Minibinder design against a bacterial nucleotidyltransferase family protein

The starting design is a 64-residue minibinder that sits against its target, a bacterial nucleotidyltransferase family protein, through a helix, two strands and an N-terminal loop. All structures and binding effects described here come from computation, and none has been measured.

Target sequence: MLIALLDAKAEFVLVGGWAVVLYGHVRSTDDMDIFVRASPENSERVYAALEAFGAPLRTHGVHARHFANEGDAYRFGVAPLKVEILTKISGVSFVEALQGSRTFELDGYQVPYIGKAALIANKKSAARYKDLADVEELERLPGD

Starting binder sequence: RIFRREDVKIEEKDGKIFMSYEGAAIFYDKKKGTLELFPEDPNDPDQYKDLPAMYVILQDLYGQ

The binder's helix covers a largely hydrophobic surface. Its early turns, from Tyr48 to Ala53, meet target Trp18, Leu22, Val26 and Phe104, and its later turns, from Tyr55 to Asp60, reach target Met1, Leu2, Met32, Leu81 and Leu106. Alongside, the strands place binder Tyr28, Leu35 and Leu37 against target Trp18 and the loops bearing Val26 and Pro80. The binder's N-terminal loop runs along target Glu105 to Asp107. Each mutant is built on and compared with the template, meaning the best design so far, which at first is the starting design.

1. Binding to the target after I2N is predicted to be about unchanged. Binder Ile2, in the N-terminal loop, rests against target Glu105, and asparagine does the same. A polar amide standing in for a hydrocarbon suggests that this contact owes little to hydrophobic burial. The starting design remains the template.

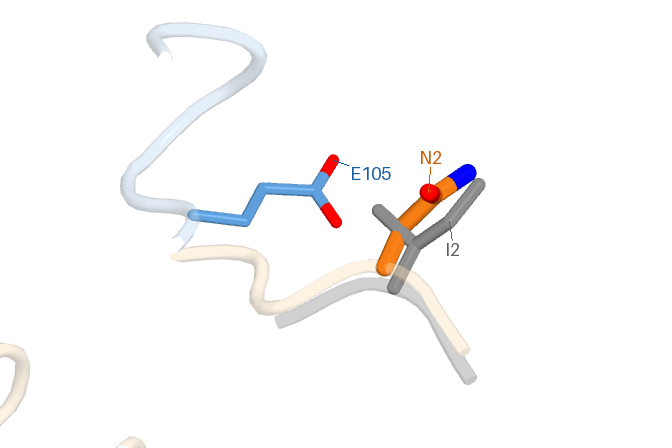
The I2N replacement beside target Glu105, with the old side chain in gray, the new one in orange and the target in blue. Each close-up shows one of several predicted models, with close polar atoms joined by dashes; only those that persist from model to model count as bonds in the text.

2. As far as predicted binding goes, I2K+L58M is neutral. Lysine could in principle pair with target Glu105 but only grazes it, and Met58 on the binder's helix gives up most of leucine's contact with target Leu81. Binder Phe3 gains packing and a backbone hydrogen bond with target Glu105, while binder Arg5 loses its backbone bond to target Asp107. These changes may offset one another, and neither replacement is kept.

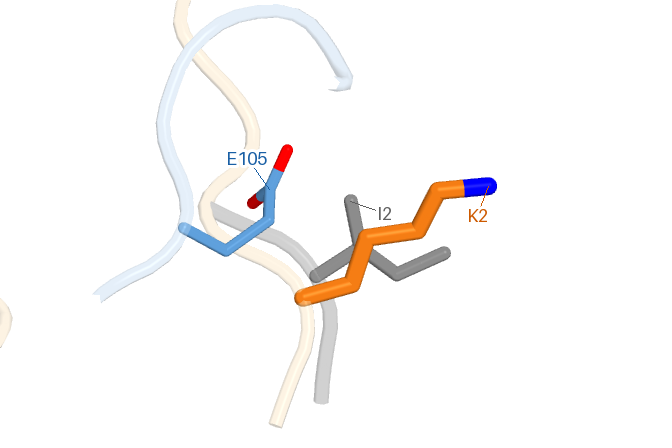
The I2K replacement beside target Glu105.

3. Under F3L+V56I, interaction with the target is predicted to be favoured. On the binder's helix, Val56 touches target Leu2 and Leu106, and isoleucine, one carbon larger, also reaches target Ile3 and Phe104. Binder Leu3 lacks phenylalanine's contact with target Leu106 but keeps the backbone hydrogen bond to Asp107. Binder Gln59 moves its hydrogen bond from the backbone of target Leu81 to that of Met1, which binder Asp60 releases. Fuller packing at position 56 is a plausible cause of the gain, although neither replacement is tested alone. Both enter the template.

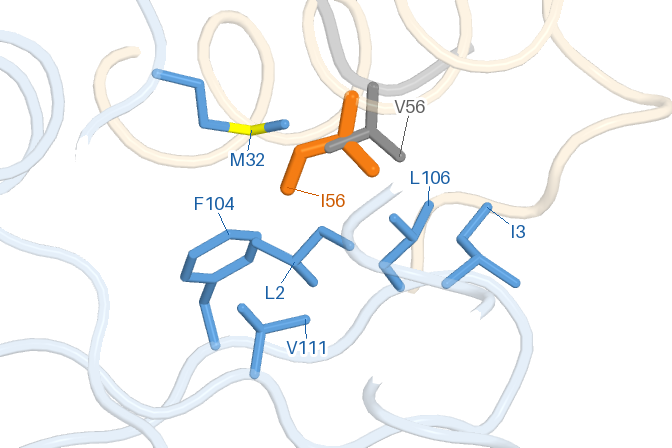
The V56I replacement among target Leu2, Ile3, Phe104 and Leu106.

4. For I2L+I57L, the predicted call is greatly reduced binding. In the template, binder Ile2 lies against target Glu105, and binder Ile57 on the helix lies against target Leu106. The mutant cannot be placed reliably on the target, so there are no new contacts to compare. Position 2 has already tolerated other side chains, which casts suspicion on I57L without isolating it. The template stands.

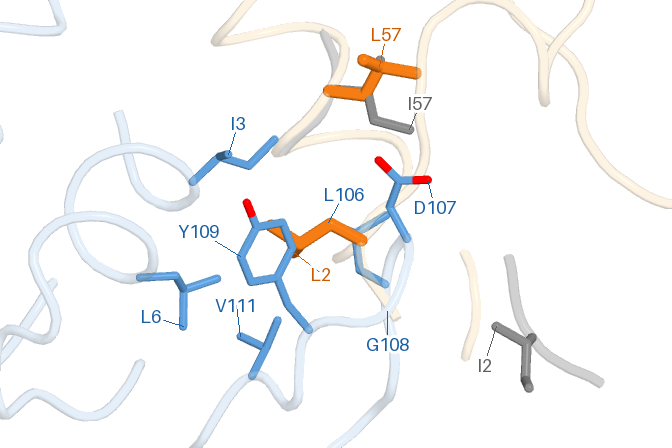
I2L+I57L overlaid on the template's pose, near target Ile3, Leu106 and Asp107.

5. Predicted binding after K49E+Q59L is about the same. Binder Glu49 keeps lysine's contacts with target Leu22 and Phe104 and removes a positive charge from the vicinity of target Arg102. Further along the helix, Leu59 still meets target Met32, Leu81 and Val83, but loses Phe53 and the hydrogen bond to Met1. Relief of charge repulsion may balance the lost bond, or both may matter little. The pair is not carried forward.

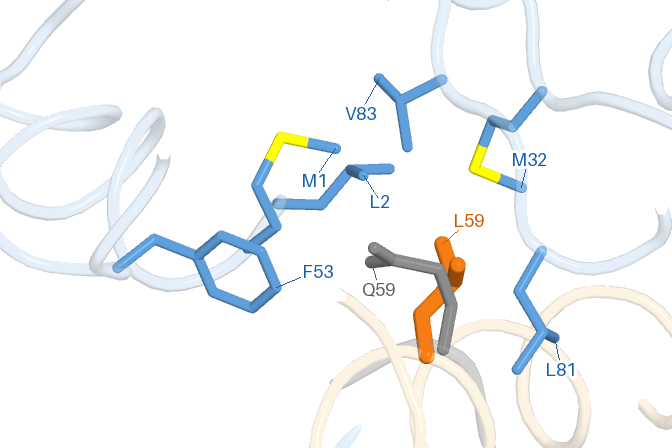
The Q59L replacement with target Met1, Met32, Phe53, Leu81 and Val83.

6. For binding the target, I57L+G63S is predicted to be strongly detrimental. In the template, binder Ile57 contacts target Leu106, while binder Gly63, just past the helix, only skims target Phe53 and Leu81. No dependable bound arrangement emerges for the mutant, and it is dropped. I57L is shared with mutant 4, so the branching of isoleucine may matter here, though each result includes a second replacement.

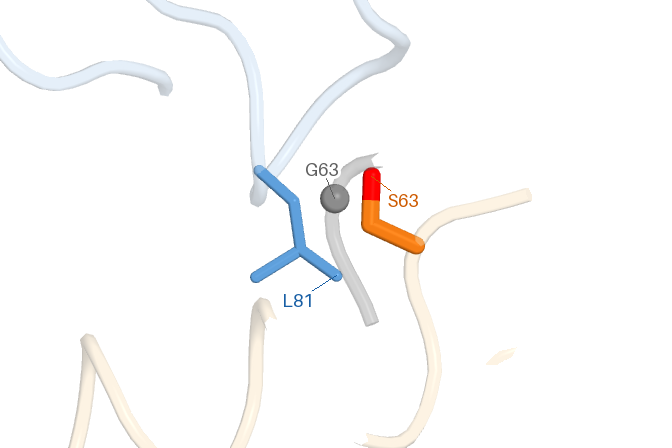
The G63S replacement near target Leu81.

7. With L3W+R5N, the modelled interaction is strongly disfavoured. Binder Leu3 and Arg5 both hydrogen-bond to target Asp107 through their backbones. In the mutant, Trp3 hardly reaches that residue, Asn5 has no lasting contact, and binder Ile2 comes away from target Glu105. Backbone bonds depend on a loop's shape, so side-chain replacements can break them indirectly, as seems to happen here. The template is retained.

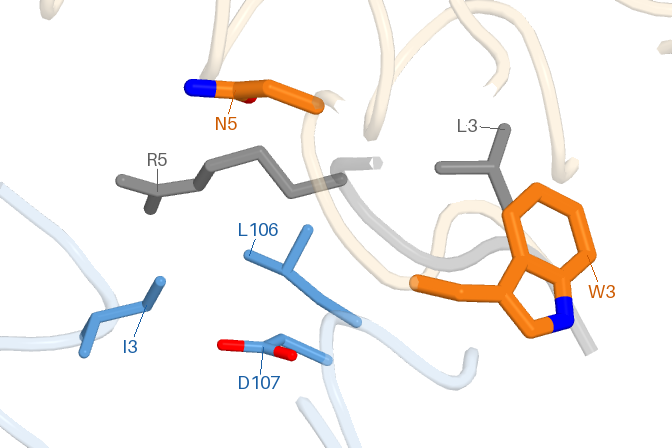
L3W+R5N with target Ile3, Leu106 and Asp107.

8. The prediction for P52A+G63F is little effect on binding. Alanine in the binder's helix keeps proline's contacts with target Trp18 and Leu22 and exchanges Val21 for Phe104. Binder Phe63 reaches target Phe53, Phe76 and Gly77, far more than glycine does. However, binder Leu35, Ile56 and Gln59 lose their contacts with target Trp18, Ile3 and Met32 respectively, so packing added at the edge may be paid for elsewhere. Neither replacement is adopted.

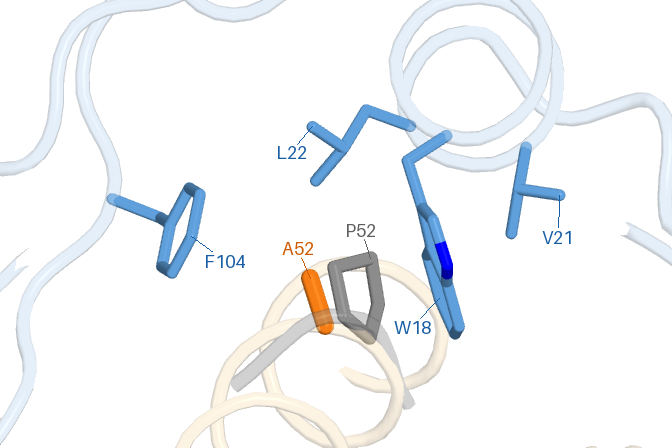
The P52A replacement among target Trp18, Val21, Leu22 and Phe104.

9. Binding after Q59N is predicted to be reduced. Binder Gln59 hydrogen-bonds to the backbone of target Met1 while lying against Met32, Phe53, Leu81 and Val83. Asparagine has the same amide on a chain one carbon shorter, and it packs and bonds only with target Leu81. Since leucine keeps more of that packing in the neutral mutant 5, the likely cost is lost hydrophobic contact. Gln59 stays in the template.

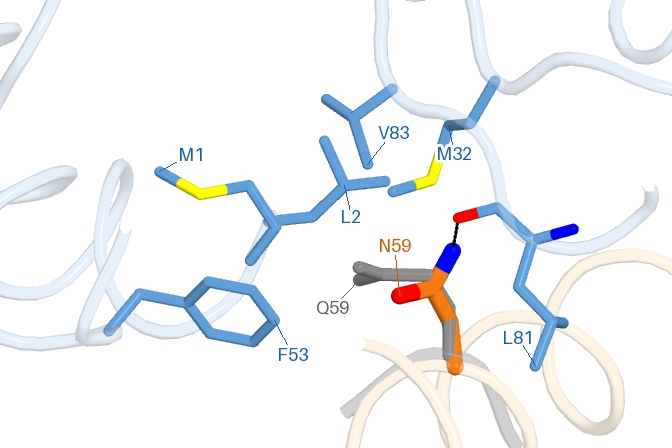
The Q59N replacement with target Met1, Met32, Phe53, Leu81 and Val83.

10. In terms of computed binding, L37F+Y62L is highly detrimental. The template's Leu37, on a strand, sits against target Trp18 and Val26, and its Tyr62, at the end of the helix, brushes target Leu81. The mutant has no trustworthy placement, so contacts cannot show whether the ring added at 37 or the ring removed at 62 is responsible. The template is unchanged.

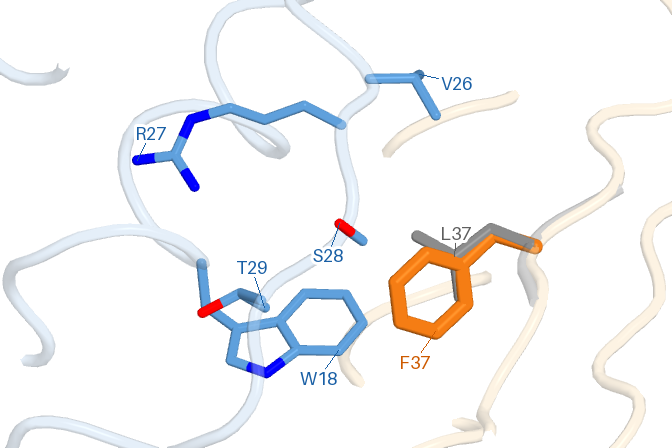
The L37F replacement near target Trp18, Val26, Arg27 and Ser28.

11. Under I2N, now made on the template carrying F3L+V56I, interaction is predicted to be favoured. Binder Asn2 keeps the contact with target Glu105 and adds a hydrogen bond to the backbone of target Gly108, which an isoleucine side chain cannot make. Binder Pro39 also regains target Val26, while binder Ile56 loses target Ile3. The same replacement is neutral in mutant 1, where the bond is absent, so its value appears to depend on the surrounding design. I2N joins the template.

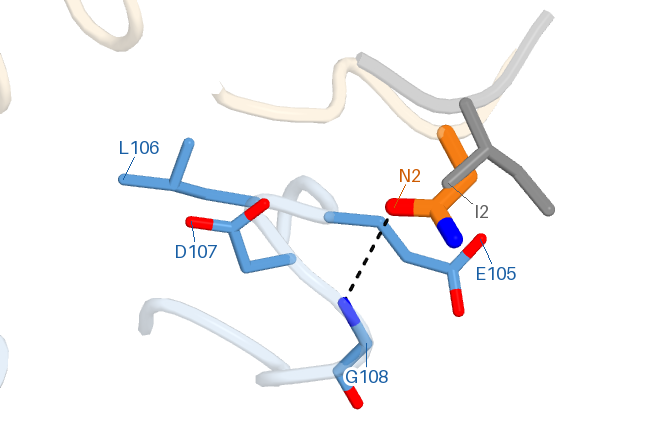
The I2N replacement with target Glu105, Leu106, Asp107 and Gly108.

12. For K49W, the predicted call is no real change in binding. Near the start of the binder's helix, tryptophan leans on target Phe104 just as lysine does, and nothing else shifts. The large ring finds no additional partner, which suggests that bulk alone buys little here. The template keeps lysine.

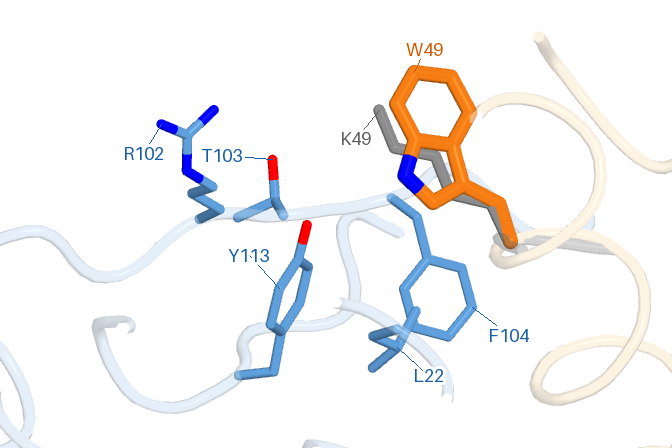
The K49W replacement near target Leu22, Arg102 and Phe104.

13. Modelled binding after L37Y is about unchanged. Binder Leu37 touches target Trp18 and Val26, whereas tyrosine makes no consistent contact. Binder Leu35, Pro39 and Tyr48 also lose packing, and only binder Ile56 gains any, on target Ile3. The contacts do not explain why this costs so little. The result does caution against blaming mutant 10 simply on an aromatic ring at position 37. The replacement is not kept.

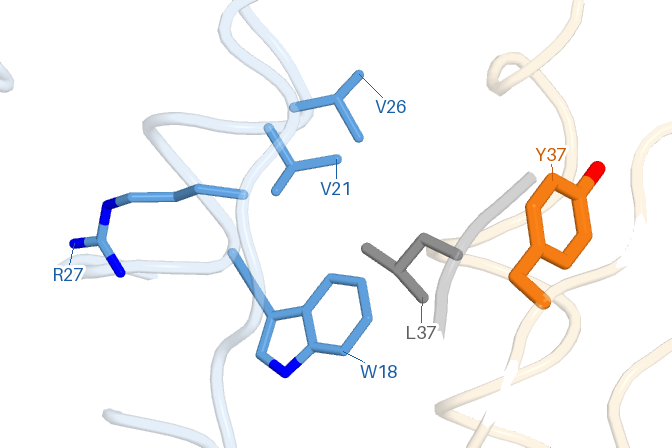
The L37Y replacement with target Trp18, Val21, Val26 and Arg27.

14. As far as predicted binding goes, L37I+K49P is beneficial. Binder Ile37 holds on to target Trp18 and Val26 and extends along the loop to Arg27 and Ser28. Binder Pro49 touches target Leu22 as well as Phe104, and its neighbour Tyr48 trades target Val26 for Tyr23, while binder Leu51 and Pro52 shed some packing. Isoleucine, branched close to the backbone, generally suits strands, and proline is well tolerated in the first turn of a helix. Either could contribute, and both pass into the template.

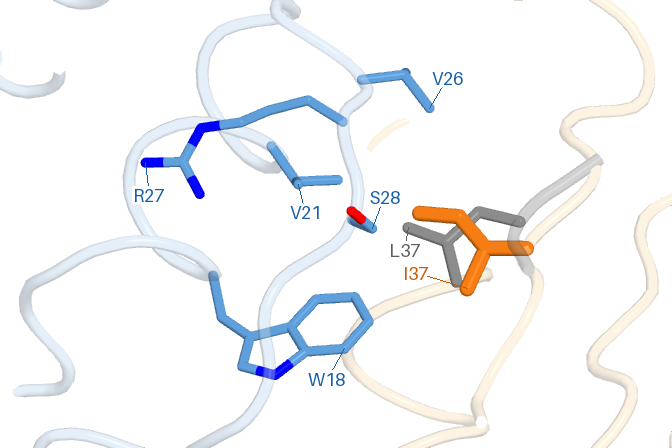
The L37I replacement with target Trp18, Val26, Arg27 and Ser28.

15. With Y28E+G33L, interaction is expected to be heavily disfavoured. On the binder's strands, Tyr28 covers target Pro80 and Leu81, and Gly33 lies just within reach of target Ala79 and Pro80. The mutant's position on the target is too uncertain to interpret. Glutamate would put a charge against a nonpolar patch, and leucine might crowd a spot that glycine leaves open, but the two effects cannot be separated. Both replacements are discarded.

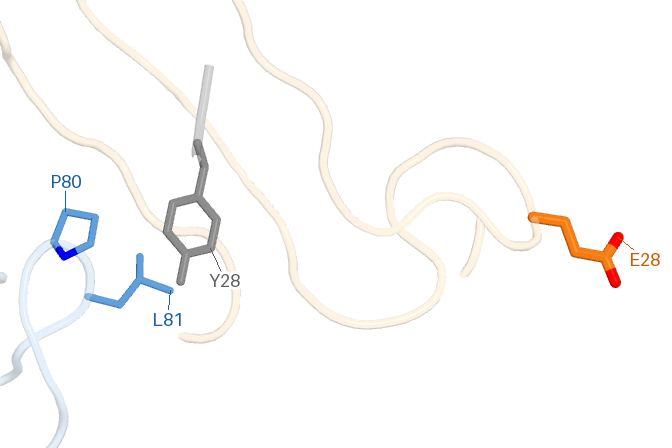
The Y28E replacement overlaid on the template's pose, beside target Pro80 and Leu81.

16. The prediction for Y28N+Y55M is much weaker binding. Binder Tyr55 projects from the helix onto target Trp18, Met32 and Leu81 and hydrogen-bonds to the backbone of Pro80, in the same target loop that binder Tyr28 covers. This mutant also lacks a reliable bound model. Losing both rings, together with the hydroxyl at 55, probably removes much of the hold on that loop. The template keeps both tyrosines.

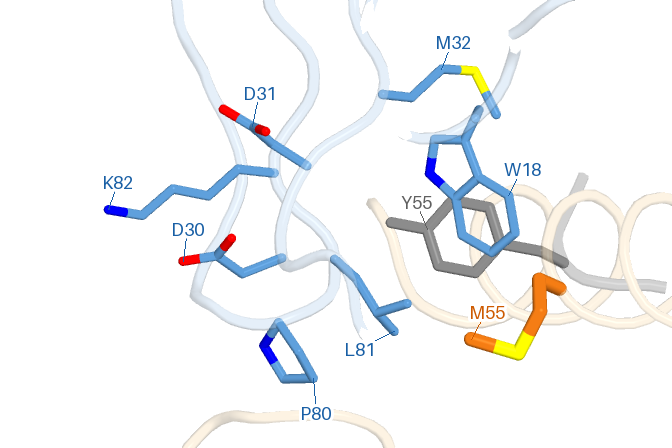
The Y55M replacement among target Trp18, Met32, Pro80 and Leu81.

17. Computed binding after D60W is reduced. Binder Asp60, late in the helix, makes only glancing contact with target Met1, Ile3 and Phe53. Tryptophan settles against the latter two, while binder Ala53 loses target Phe104. The ring may nudge the helix out of its seat, though the contacts do not fully account for the decline. Asp60 is retained.

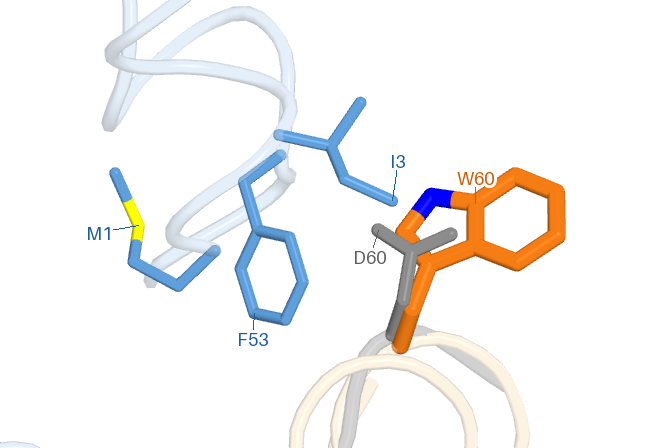
The D60W replacement with target Met1, Ile3 and Phe53.

18. For binding the target, R4K+Y48T is predicted to be very detrimental. Binder residue 4 scarcely meets target Asp107 as either arginine or lysine. Binder Tyr48 spans target Leu22, Tyr23 and Gly24, whereas threonine reaches only Leu22, albeit with a new hydrogen bond to its backbone. Binder Ile37 and Pro49 lose some packing, and binder Gln59 loses its bond to target Met1. The missing ring is the likelier cause, although it is not tested alone. The template stands.

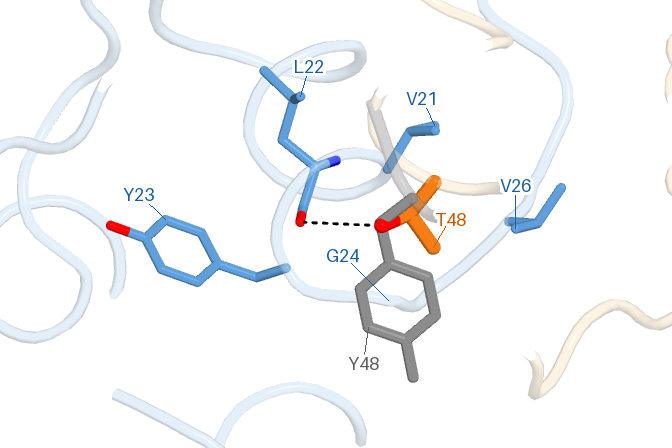
The Y48T replacement beside target Leu22, Tyr23 and Gly24.

19. Under T34I, interaction is predicted to be disfavoured. At this binder strand position, threonine and isoleucine alike only graze target Pro80. The differences lie further away, where binder Ile37 loses target Trp18 and binder Ala53 loses target Phe104. This points to an indirect effect on how the binder sits, and the replacement is not kept.

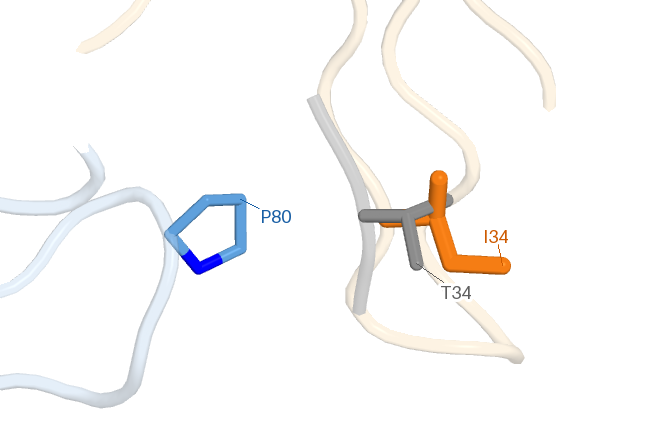
The T34I replacement near target Pro80.

The best design overall is mutant 14, which carries I2N+F3L+L37I+K49P+V56I. It is predicted to bind far better than the starting design, and its interface is modelled with confidence.

Final binder sequence: RNLRREDVKIEEKDGKIFMSYEGAAIFYDKKKGTLEIFPEDPNDPDQYPDLPAMYIILQDLYGQ

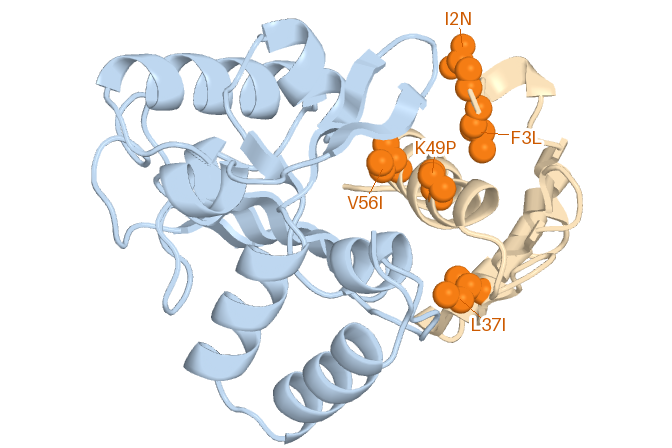
The whole final complex, with the target in pale blue, the binder in pale orange and the side chains that differ from the start as orange spheres.

Against this target, the predictions favour a helix of closely fitted nonpolar side chains supported by tyrosines. Binder Ile56 and Ile57 together cover the patch formed by target Leu2, Ile3, Phe104 and Leu106. Binder Tyr28 and Tyr55 hold the target loop at Pro80 and Leu81, and binder Tyr48 lies across target Leu22 to Gly24. Binder position 59 suits a side chain that reaches target Met32 and Val83, as glutamine and leucine do. Isoleucine at 37 with proline at 49 is the best pairing tried, although both binder positions tolerate other residues. At the polar edge, the predictions favour a binder loop whose backbone at positions 3 and 5 bonds to target Asp107, with asparagine at 2, even though its bond to target Gly108 is absent from the final model.

The predictions argue against shortening binder Gln59 to asparagine and against tryptophan at 60 or isoleucine at 34. On the evidence of paired replacements, they also argue against leucine at 57, removal of the interface tyrosines, and L3W+R5N or L37F+Y62L. Large rings added at binder positions 49, 60 or 63 come with no predicted gain, so fit appears to count for more than size.